# Interface mutations in a minibinder against PilP

The target is the type IV pilus biogenesis protein PilP from Roseobacteraceae, possibly a single domain of it.

Target sequence: MTSKTPPHVAAQATQSGVLQNRARLTLIGVMGSQKAPRALLMTSSGRTLRVELGDRTPSGKVVAIDAHSIVLNGGQGATRLSMPN

Starting binder sequence: MSESDFEQMVENMASLLRWYMRQAAKAGSRARVRRLRRIVEDAYEEELRELLEEGGEKAMERAHRELMEKFRHSPSHQRVLREIFEAFKAKQ

Predicted structure:
């Protein structure tokens, strides 16, 4: 009944590796100083999140922000989002 | 703030503006364009506010000049920067 691993939400959905929450965040900008960087993320609905190190997002906790990327650490591990250039 | 921090901040704002212009060019509604524009406005105003706080009007003006120079060949990018900068100054 429950099926398999990460491609499949446990017992709930189609279980196709649903990482929609994480895949739905886009890094649109980095701002602030190197000592206190902040990032702008956008959800698929167009809502903007302003985050800094340690903040929680739907796709995980912010564990790193550098000049062109952000690393989010969630239940499925860490994901790096890069600037959309 | 260090010189490298300043330069990175300017480059980050330029990247956000480029992103905005691409998104606005393919947006299907005026409401979407306004939302996208507000993102850029908020970000630039925040940067200008931080610069004003840390280095006064000189720092703020310098950042604006450098952004205008980065987009010296794009009147449309320059227009967006100018509109936001002037509105920010008017609020001070």
């Amino acid at each position: 009944m429950t099926s398999k691993t990460p491609p499949h939400v446990a017992a709930q959905a189609t279980q196709s590796g649903v990482l929609q929450n994480r895949a739905r965040l886009t890094l649109i900008g980095v701002m602030g100083s190197q000592k206190a960087p902040r990032a702008l993320l956008m959800t698929s609905s167009g809502r903007t999140l302003r985050v800094e190190l340690g903040d929680r997002t739907p796709s995980g906790k912010v564990v790193a922000i550098d000049a062109h990327s952000i690393v989010l650490n969630g239940g499925q591990g860490a994901t790096r989002l890069s600037m959309p250039n | 703030m260090s010189e490298s921090d300043f330069e990175q901040m300017v480059e980050n704002m330029a990247s956000l503006l480029r992103w905005y212009m691409r998104q606005a060019a393919k947006a299907g509604s005026r409401a979407r364009v306004r939302r996208l524009r507000r993102i850029v406005e908020d970000a630039y105003e925040e940067e200008l506010r931080e610069l004003l706080e840390e280095g006064g009007e000189k720092a703020m003006e310098r950042a604006h000049r450098e952004l205008m120079e980065k987009f010296r060949h794009s009147p449309s990018h320059q227009r967006v920067l100018r509109e936001i900068f002037e509105a920010f100054k008017a609020k001070q």

All structures and binding effects are predictions from modelled interfaces, not measurements.

## Helix 1 and the acidic face of helix 2

The first candidate carries Asp5→Glu in binder helix 1. Asp5 rests against target Gln34 and hydrogen-bonds to its backbone. The predicted outcome is a loss of affinity relative to the parent sequence, meaning the best design so far. The variant has no reliable bound pose, so its contacts are unknown. Glutamate keeps the charge, but its extra methylene may carry the carboxylate past its backbone partner.

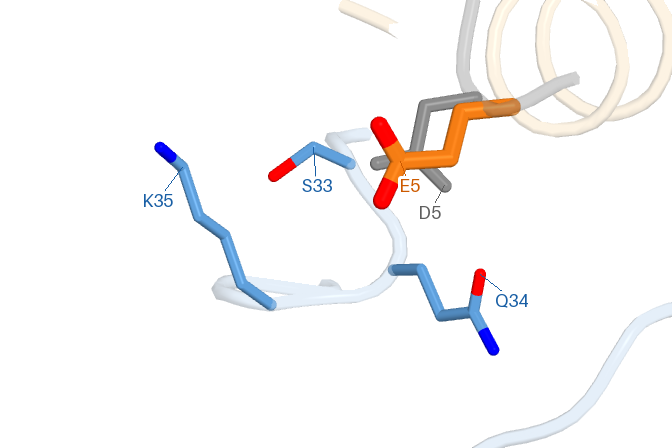
Asp5→Glu beside target Ser33, Gln34 and Lys35, with the old side chain in gray, the new one in orange and target residues in blue. Each close-up shows one of several predicted models, with close polar atoms joined by dashes; the description keeps to bonds found in a majority of the models.

Asn12→Ile replaces a binder residue that touches target Val30 and hydrogen-bonds to its backbone. The mutation is likely a setback. Its placement is uncertain, but an isoleucine side chain cannot form that bond and may leave the target strand without a polar partner.

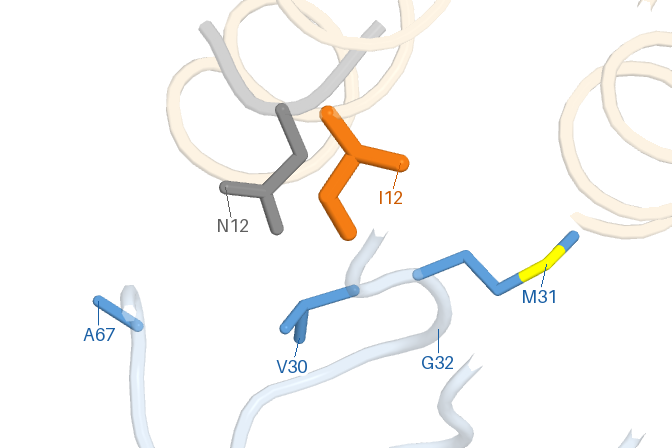
Asn12→Ile, overlaid on the parent pose, with target Val30, Met31, Gly32 and Ala67.

The next candidate pairs Asp5→Glu, at the contact with target Gln34, with Val33→Ile, at a helix 2 position that has no persistent target contact. We would expect binding to be weaker than that of the parent sequence. No dependable pose emerges. Glu5 alone could account for the loss, and Ile33 shows no sign of compensating.

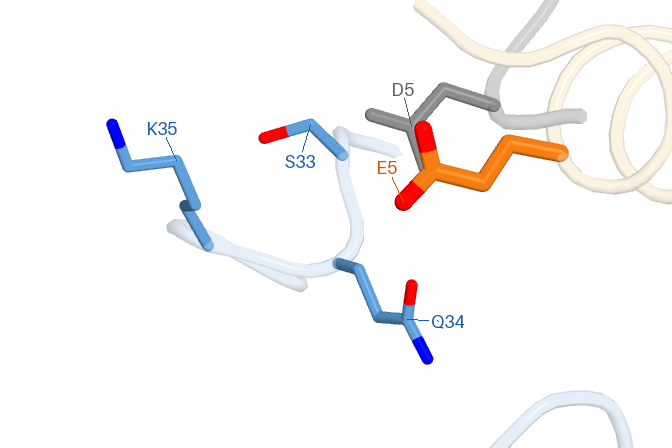
Asp5→Glu in the double mutant, near target Ser33, Gln34 and Lys35.

Asp5→Leu with Glu50→Trp alters both the hydrogen bond to target Gln34 and a helix 2 salt bridge to target Arg38. The predicted effect on affinity is strongly detrimental. The new contacts cannot be assigned. Losing both polar interactions is a plausible cause, although the two contributions cannot be separated.

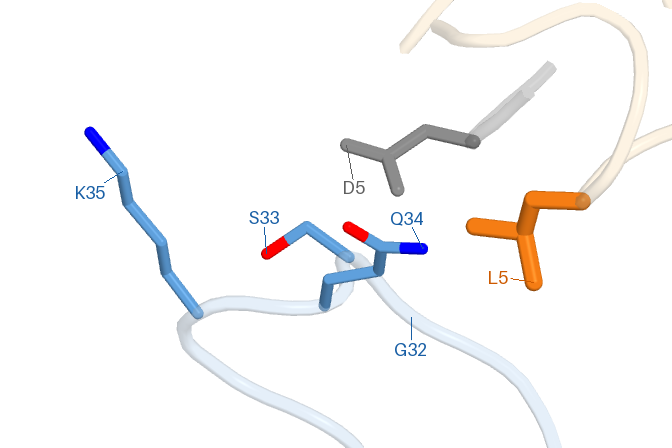
Asp5→Leu beside target Gly32, Ser33, Gln34 and Lys35.

Leu16→Gly removes a binder side chain that lies against target Ile28. The prediction is a large loss of affinity, with no well-defined complex. Glycine offers almost no hydrophobic surface and favors helices poorly, so both the interface packing and helix 1 itself may suffer.

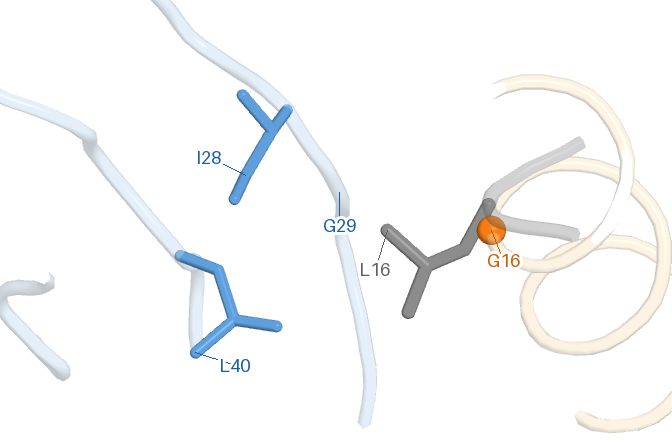
Leu16→Gly, overlaid on the parent pose, with target Ile28, Gly29 and Leu40.

Asp5→Gln puts an amide at the binder's contact with the target Gln34 backbone. This is likely a major setback, and the bound arrangement is unresolved. Glutamine can form hydrogen bonds but is longer than aspartate and neutral. It fares worse than glutamate, which suggests that charge matters here as well as length.

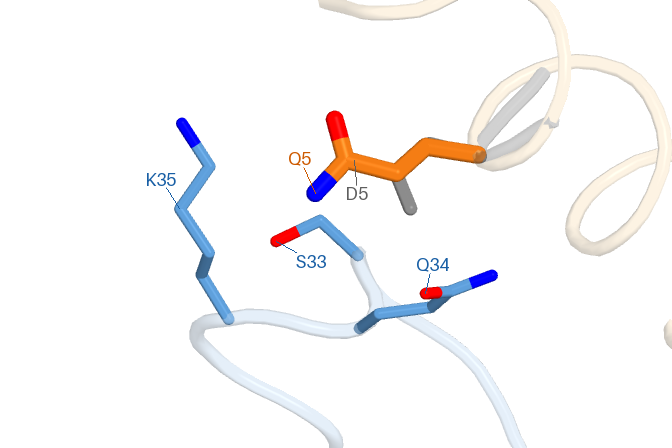
Asp5→Gln, overlaid on the parent pose, with target Ser33, Gln34 and Lys35.

Glu46→Leu and Glu50→Tyr are introduced together in binder helix 2. Glu46 lies against target Arg38 and forms salt bridges with it and with target Arg50, while Glu50 also pairs with Arg38. We would expect much weaker binding than with the parent sequence. Neither replacement can be placed with confidence, but exchanging both acids for neutral groups probably leaves the arginines poorly compensated.

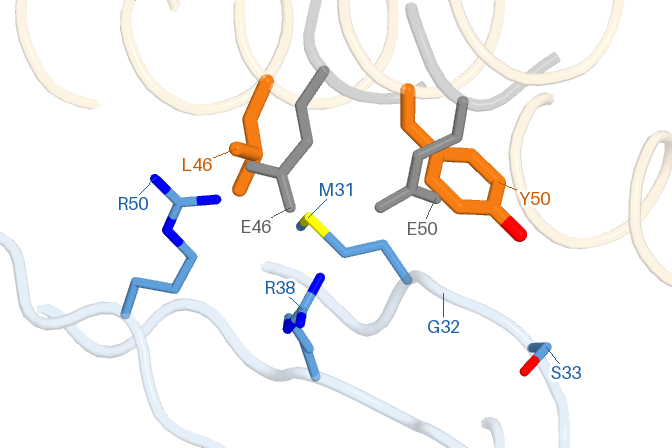
Glu46→Leu and Glu50→Tyr with target residues including Met31, Arg38 and Arg50.

## Contacts along the target strands and loops

Ala43→Met enlarges a helix 2 residue that only grazes target Met31, Leu40 and Arg50. The computed effect on affinity is severely detrimental. With no trustworthy pose, the cause can only be inferred: alanine's light contact may reflect a narrow gap that cannot accommodate methionine.

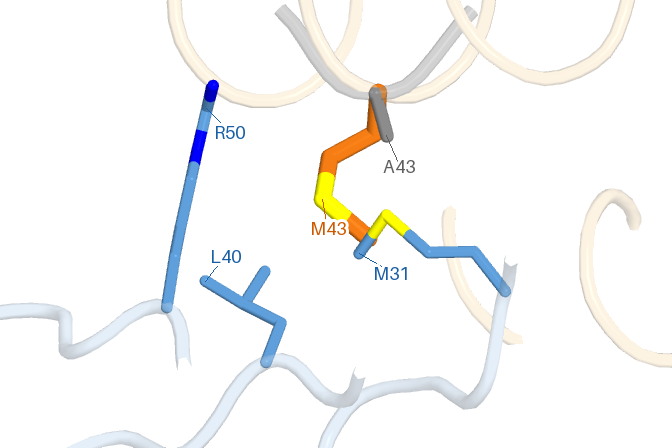
Ala43→Met among target Met31, Leu40 and Arg50.

Trp19→His with Glu46→Asp changes the binder ring that covers target Ile28 and Met42, along with the acid that bridges target Arg38 and Arg50. A loss of affinity is predicted, and the new contacts are uncertain. Histidine provides less hydrophobic surface, and aspartate may be too short to reach both arginines. Either or both could be responsible.

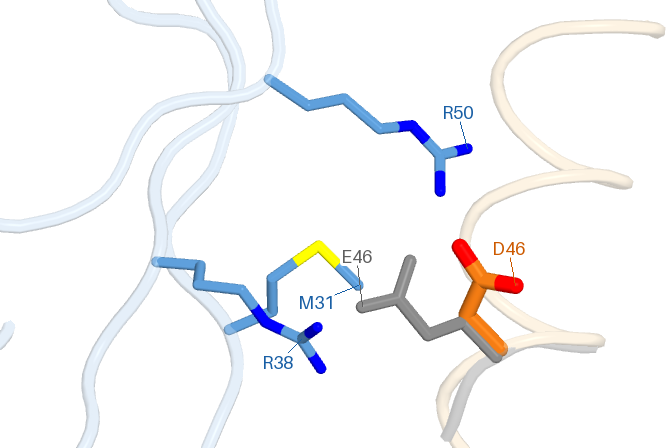
Glu46→Asp, overlaid on the parent pose, with target Met31, Arg38 and Arg50.

Gln8→Leu changes the helix 1 residue that sits against target Ala67. It is likely a substantial setback, and the binder finds no convincing position. The original contact does not explain this, since leucine should suit an alanine neighbor. Its branched shape or lack of polarity may be the problem.

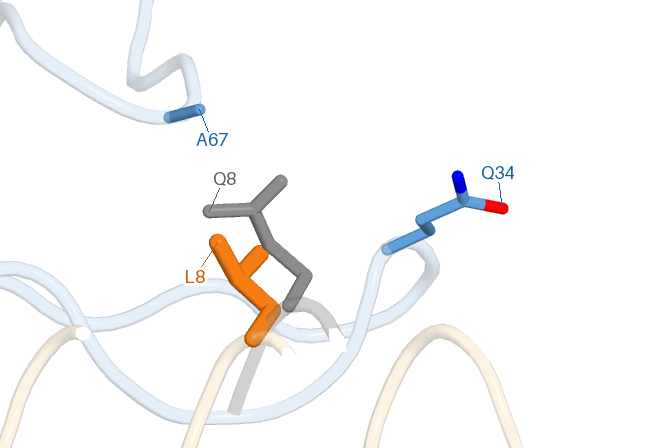
Gln8→Leu near target Gln34 and Ala67.

Asp5→Phe places an aromatic ring where the binder hydrogen-bonds to target Gln34. We would expect this variant to bind far more weakly than the parent sequence. Its contacts are undetermined, but the result agrees with those for glutamate and glutamine: this target loop appears to prefer a short, acidic partner.

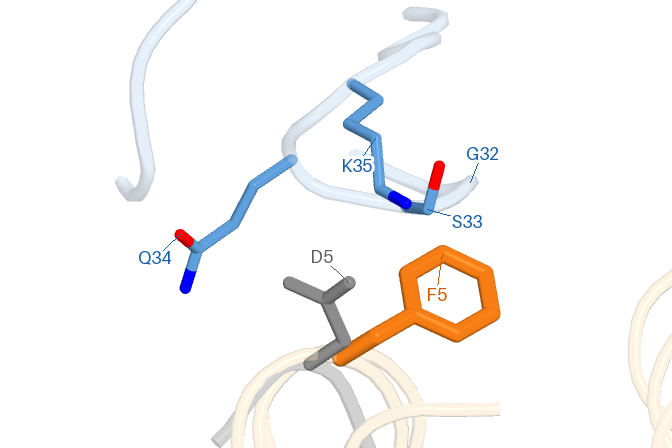
Asp5→Phe, overlaid on the parent pose, with target Gly32, Ser33, Gln34 and Lys35.

Asn12→Met substitutes a flexible, nonpolar chain for the amide bonded to the target Val30 backbone. The expected effect on affinity is highly detrimental, and no reliable pose is obtained. Both branched isoleucine and unbranched methionine do poorly, which points to loss of the compact polar amide as a shared cause.

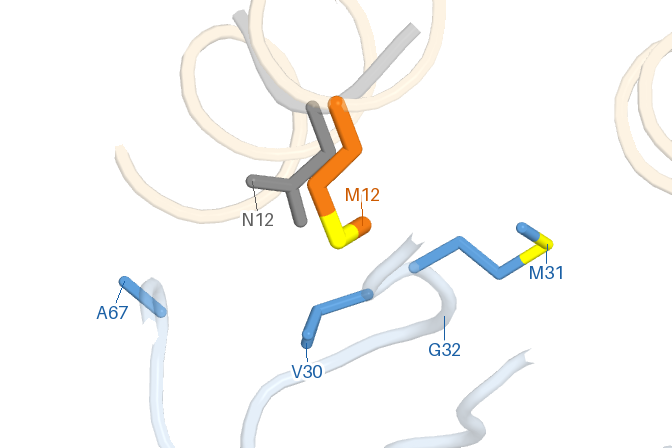
Asn12→Met with target Val30, Met31, Gly32 and Ala67.

## The region around target Gly32 and positions outside the interface

Glu45→Val, made in the still unchanged starting binder, affects a helix 2 residue with no sustained target contact. The predicted outcome is a large gain of affinity, and this candidate becomes the parent sequence. Val45 makes no lasting contact either, so direct interactions do not explain the gain. Removing a charge among binder Asp42, Glu46 and Glu47 might ease repulsion within the helix that faces the target arginines.

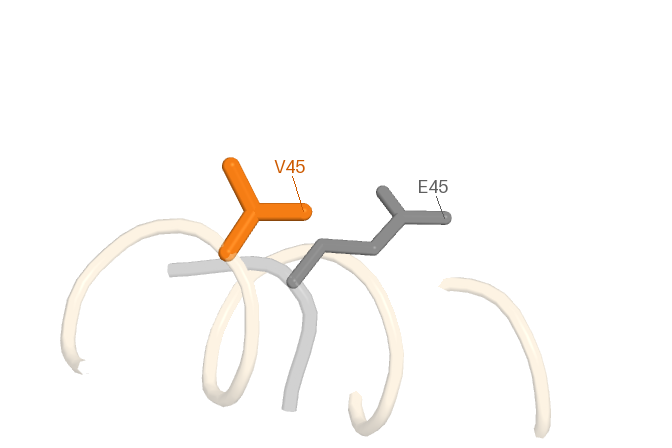
Glu45→Val, with no target residue close enough to be drawn.

The next candidate combines Glu47→Met and Ala90→Glu. Binder Glu47 touches target Met31 and hydrogen-bonds to the target Gly32 backbone, whereas Ala90 in helix 4 has no regular partner on the target. The pair is likely an improvement, and both mutations are carried forward. Neither new residue holds a target contact, which leaves the gain unexplained and attributable to neither alone. One possibility is that the Glu47 hydrogen bond does not repay the cost of partly burying a charge.

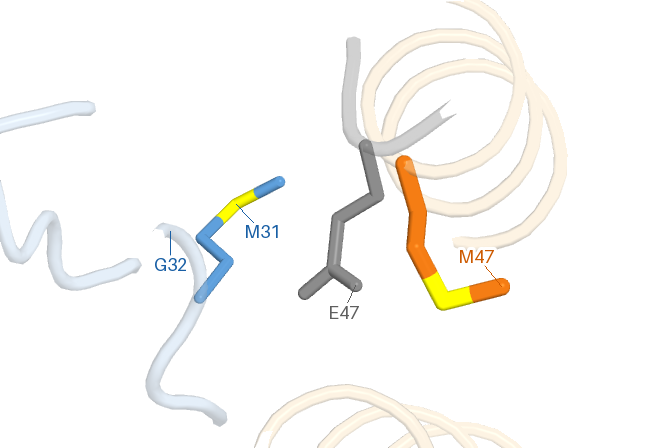
Glu47→Met with target Met31 and Gly32.

Ala87→Lys adds a positive charge in binder helix 4, at a site without stable target contacts. We would expect binding on par with that of the parent sequence, which is retained. Lys87 also fails to engage the target, the probable reason that it makes little difference.

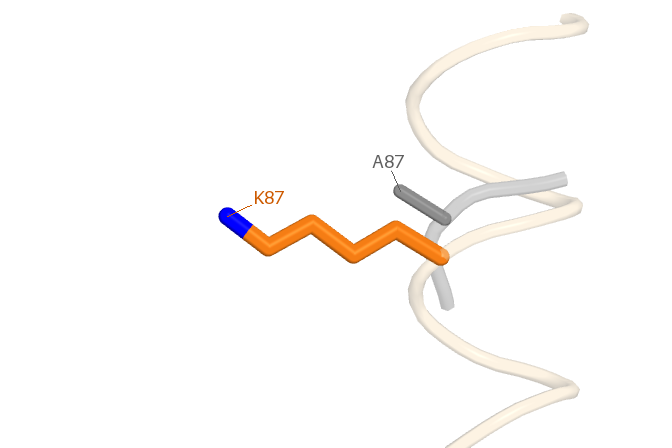
Ala87→Lys, with no target residue within drawing range.

Met13→Leu changes a helix 1 residue that does not consistently touch the target. No effect on affinity is expected, and Met13 is kept. Leucine gains no lasting contact, and the two similarly sized hydrophobic residues probably serve the binder about equally well.

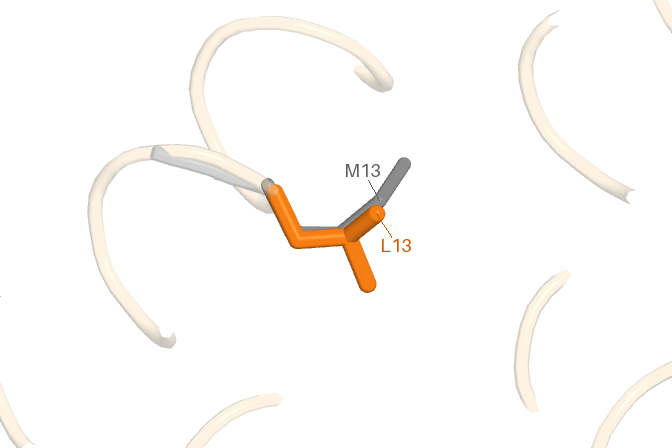
Met13→Leu, with no target residue near enough to show.

Met9→Arg replaces a helix 1 side chain that lies against target Gly32. A gain of affinity is predicted, and the mutation joins the parent sequence. Arg9 contacts both Gly32 and Ser33 of the target, while a contact between binder Ile39 and target Thr48 is lost. Broader coverage of the loop by a long chain with a polar tip may outweigh that loss. No salt bridge to Arg9 is seen.

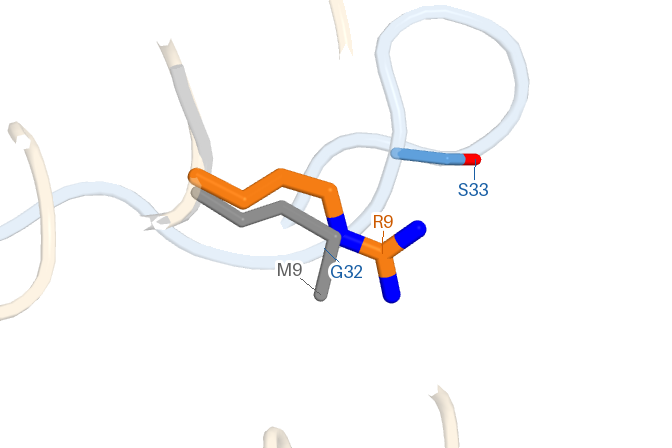
Met9→Arg beside target Gly32 and Ser33.

Lys58→Glu reverses a charge in binder helix 3, at a position with no persistent target contact. The mutation is likely neutral and is not adopted. Glu58 likewise has no steady target partner, suggesting that the interface is insensitive to this charge.

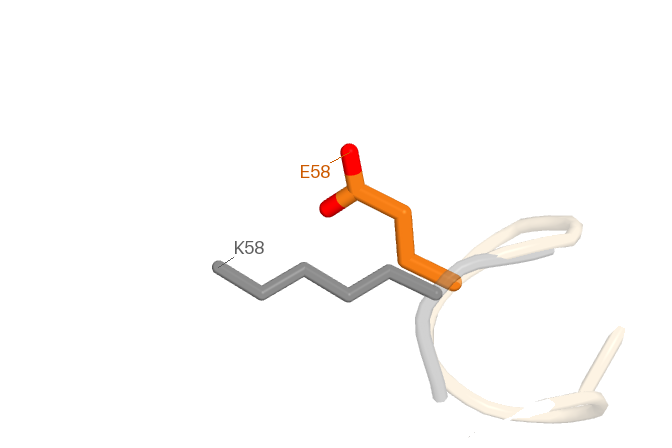
Lys58→Glu, with no target residue in the immediate vicinity.

## The assembled interface

The best design carries Met9→Arg, Glu45→Val, Glu47→Met and Ala90→Glu. It is predicted to bind far better than the starting binder, and its interface is modelled with confidence.

Final binder sequence: MSESDFEQRVENMASLLRWYMRQAAKAGSRARVRRLRRIVEDAYVEMLRELLEEGGEKAMERAHRELMEKFRHSPSHQRVLREIFEAFKEKQ

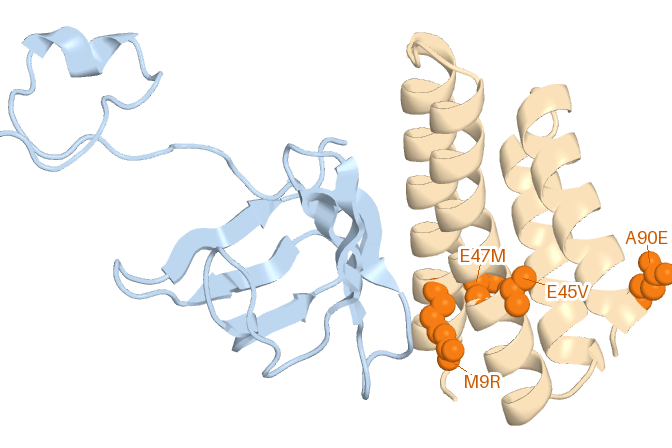
The final complex, with the target in pale blue, the binder in pale orange and side chains that differ from the start as orange spheres.

On binder helix 1, the predictions favor short polar residues facing the target backbone: Asp5 at target Gln34 and Asn12 at target Val30. In the final model Asp5 retains its hydrogen bond, while Asn12 shows only packing. Gln8 is preferred to leucine beside target Ala67, and Arg9 to methionine along target Gly32 and Ser33. Farther along, the target strands suit large hydrophobic groups, with binder Leu16 now against target Leu40 and binder Trp19 over target Ile28 and Met42.

On helix 2, the predictions favor a small Ala43 beside target Met31, and glutamates at positions 46 and 50 facing the target's Arg38 and Arg50 patch. They also favor binder Val45 and the combination of Met47 and Glu90, although none of these steadily touches the target.

The modelled results argue against lengthening or neutralizing binder Asp5, placing hydrophobic residues at positions 8 or 12, introducing glycine at 16 or adding bulk at 43. They also disfavor removing the acids at 46 and 50 together, or shrinking Trp19 and Glu46 together.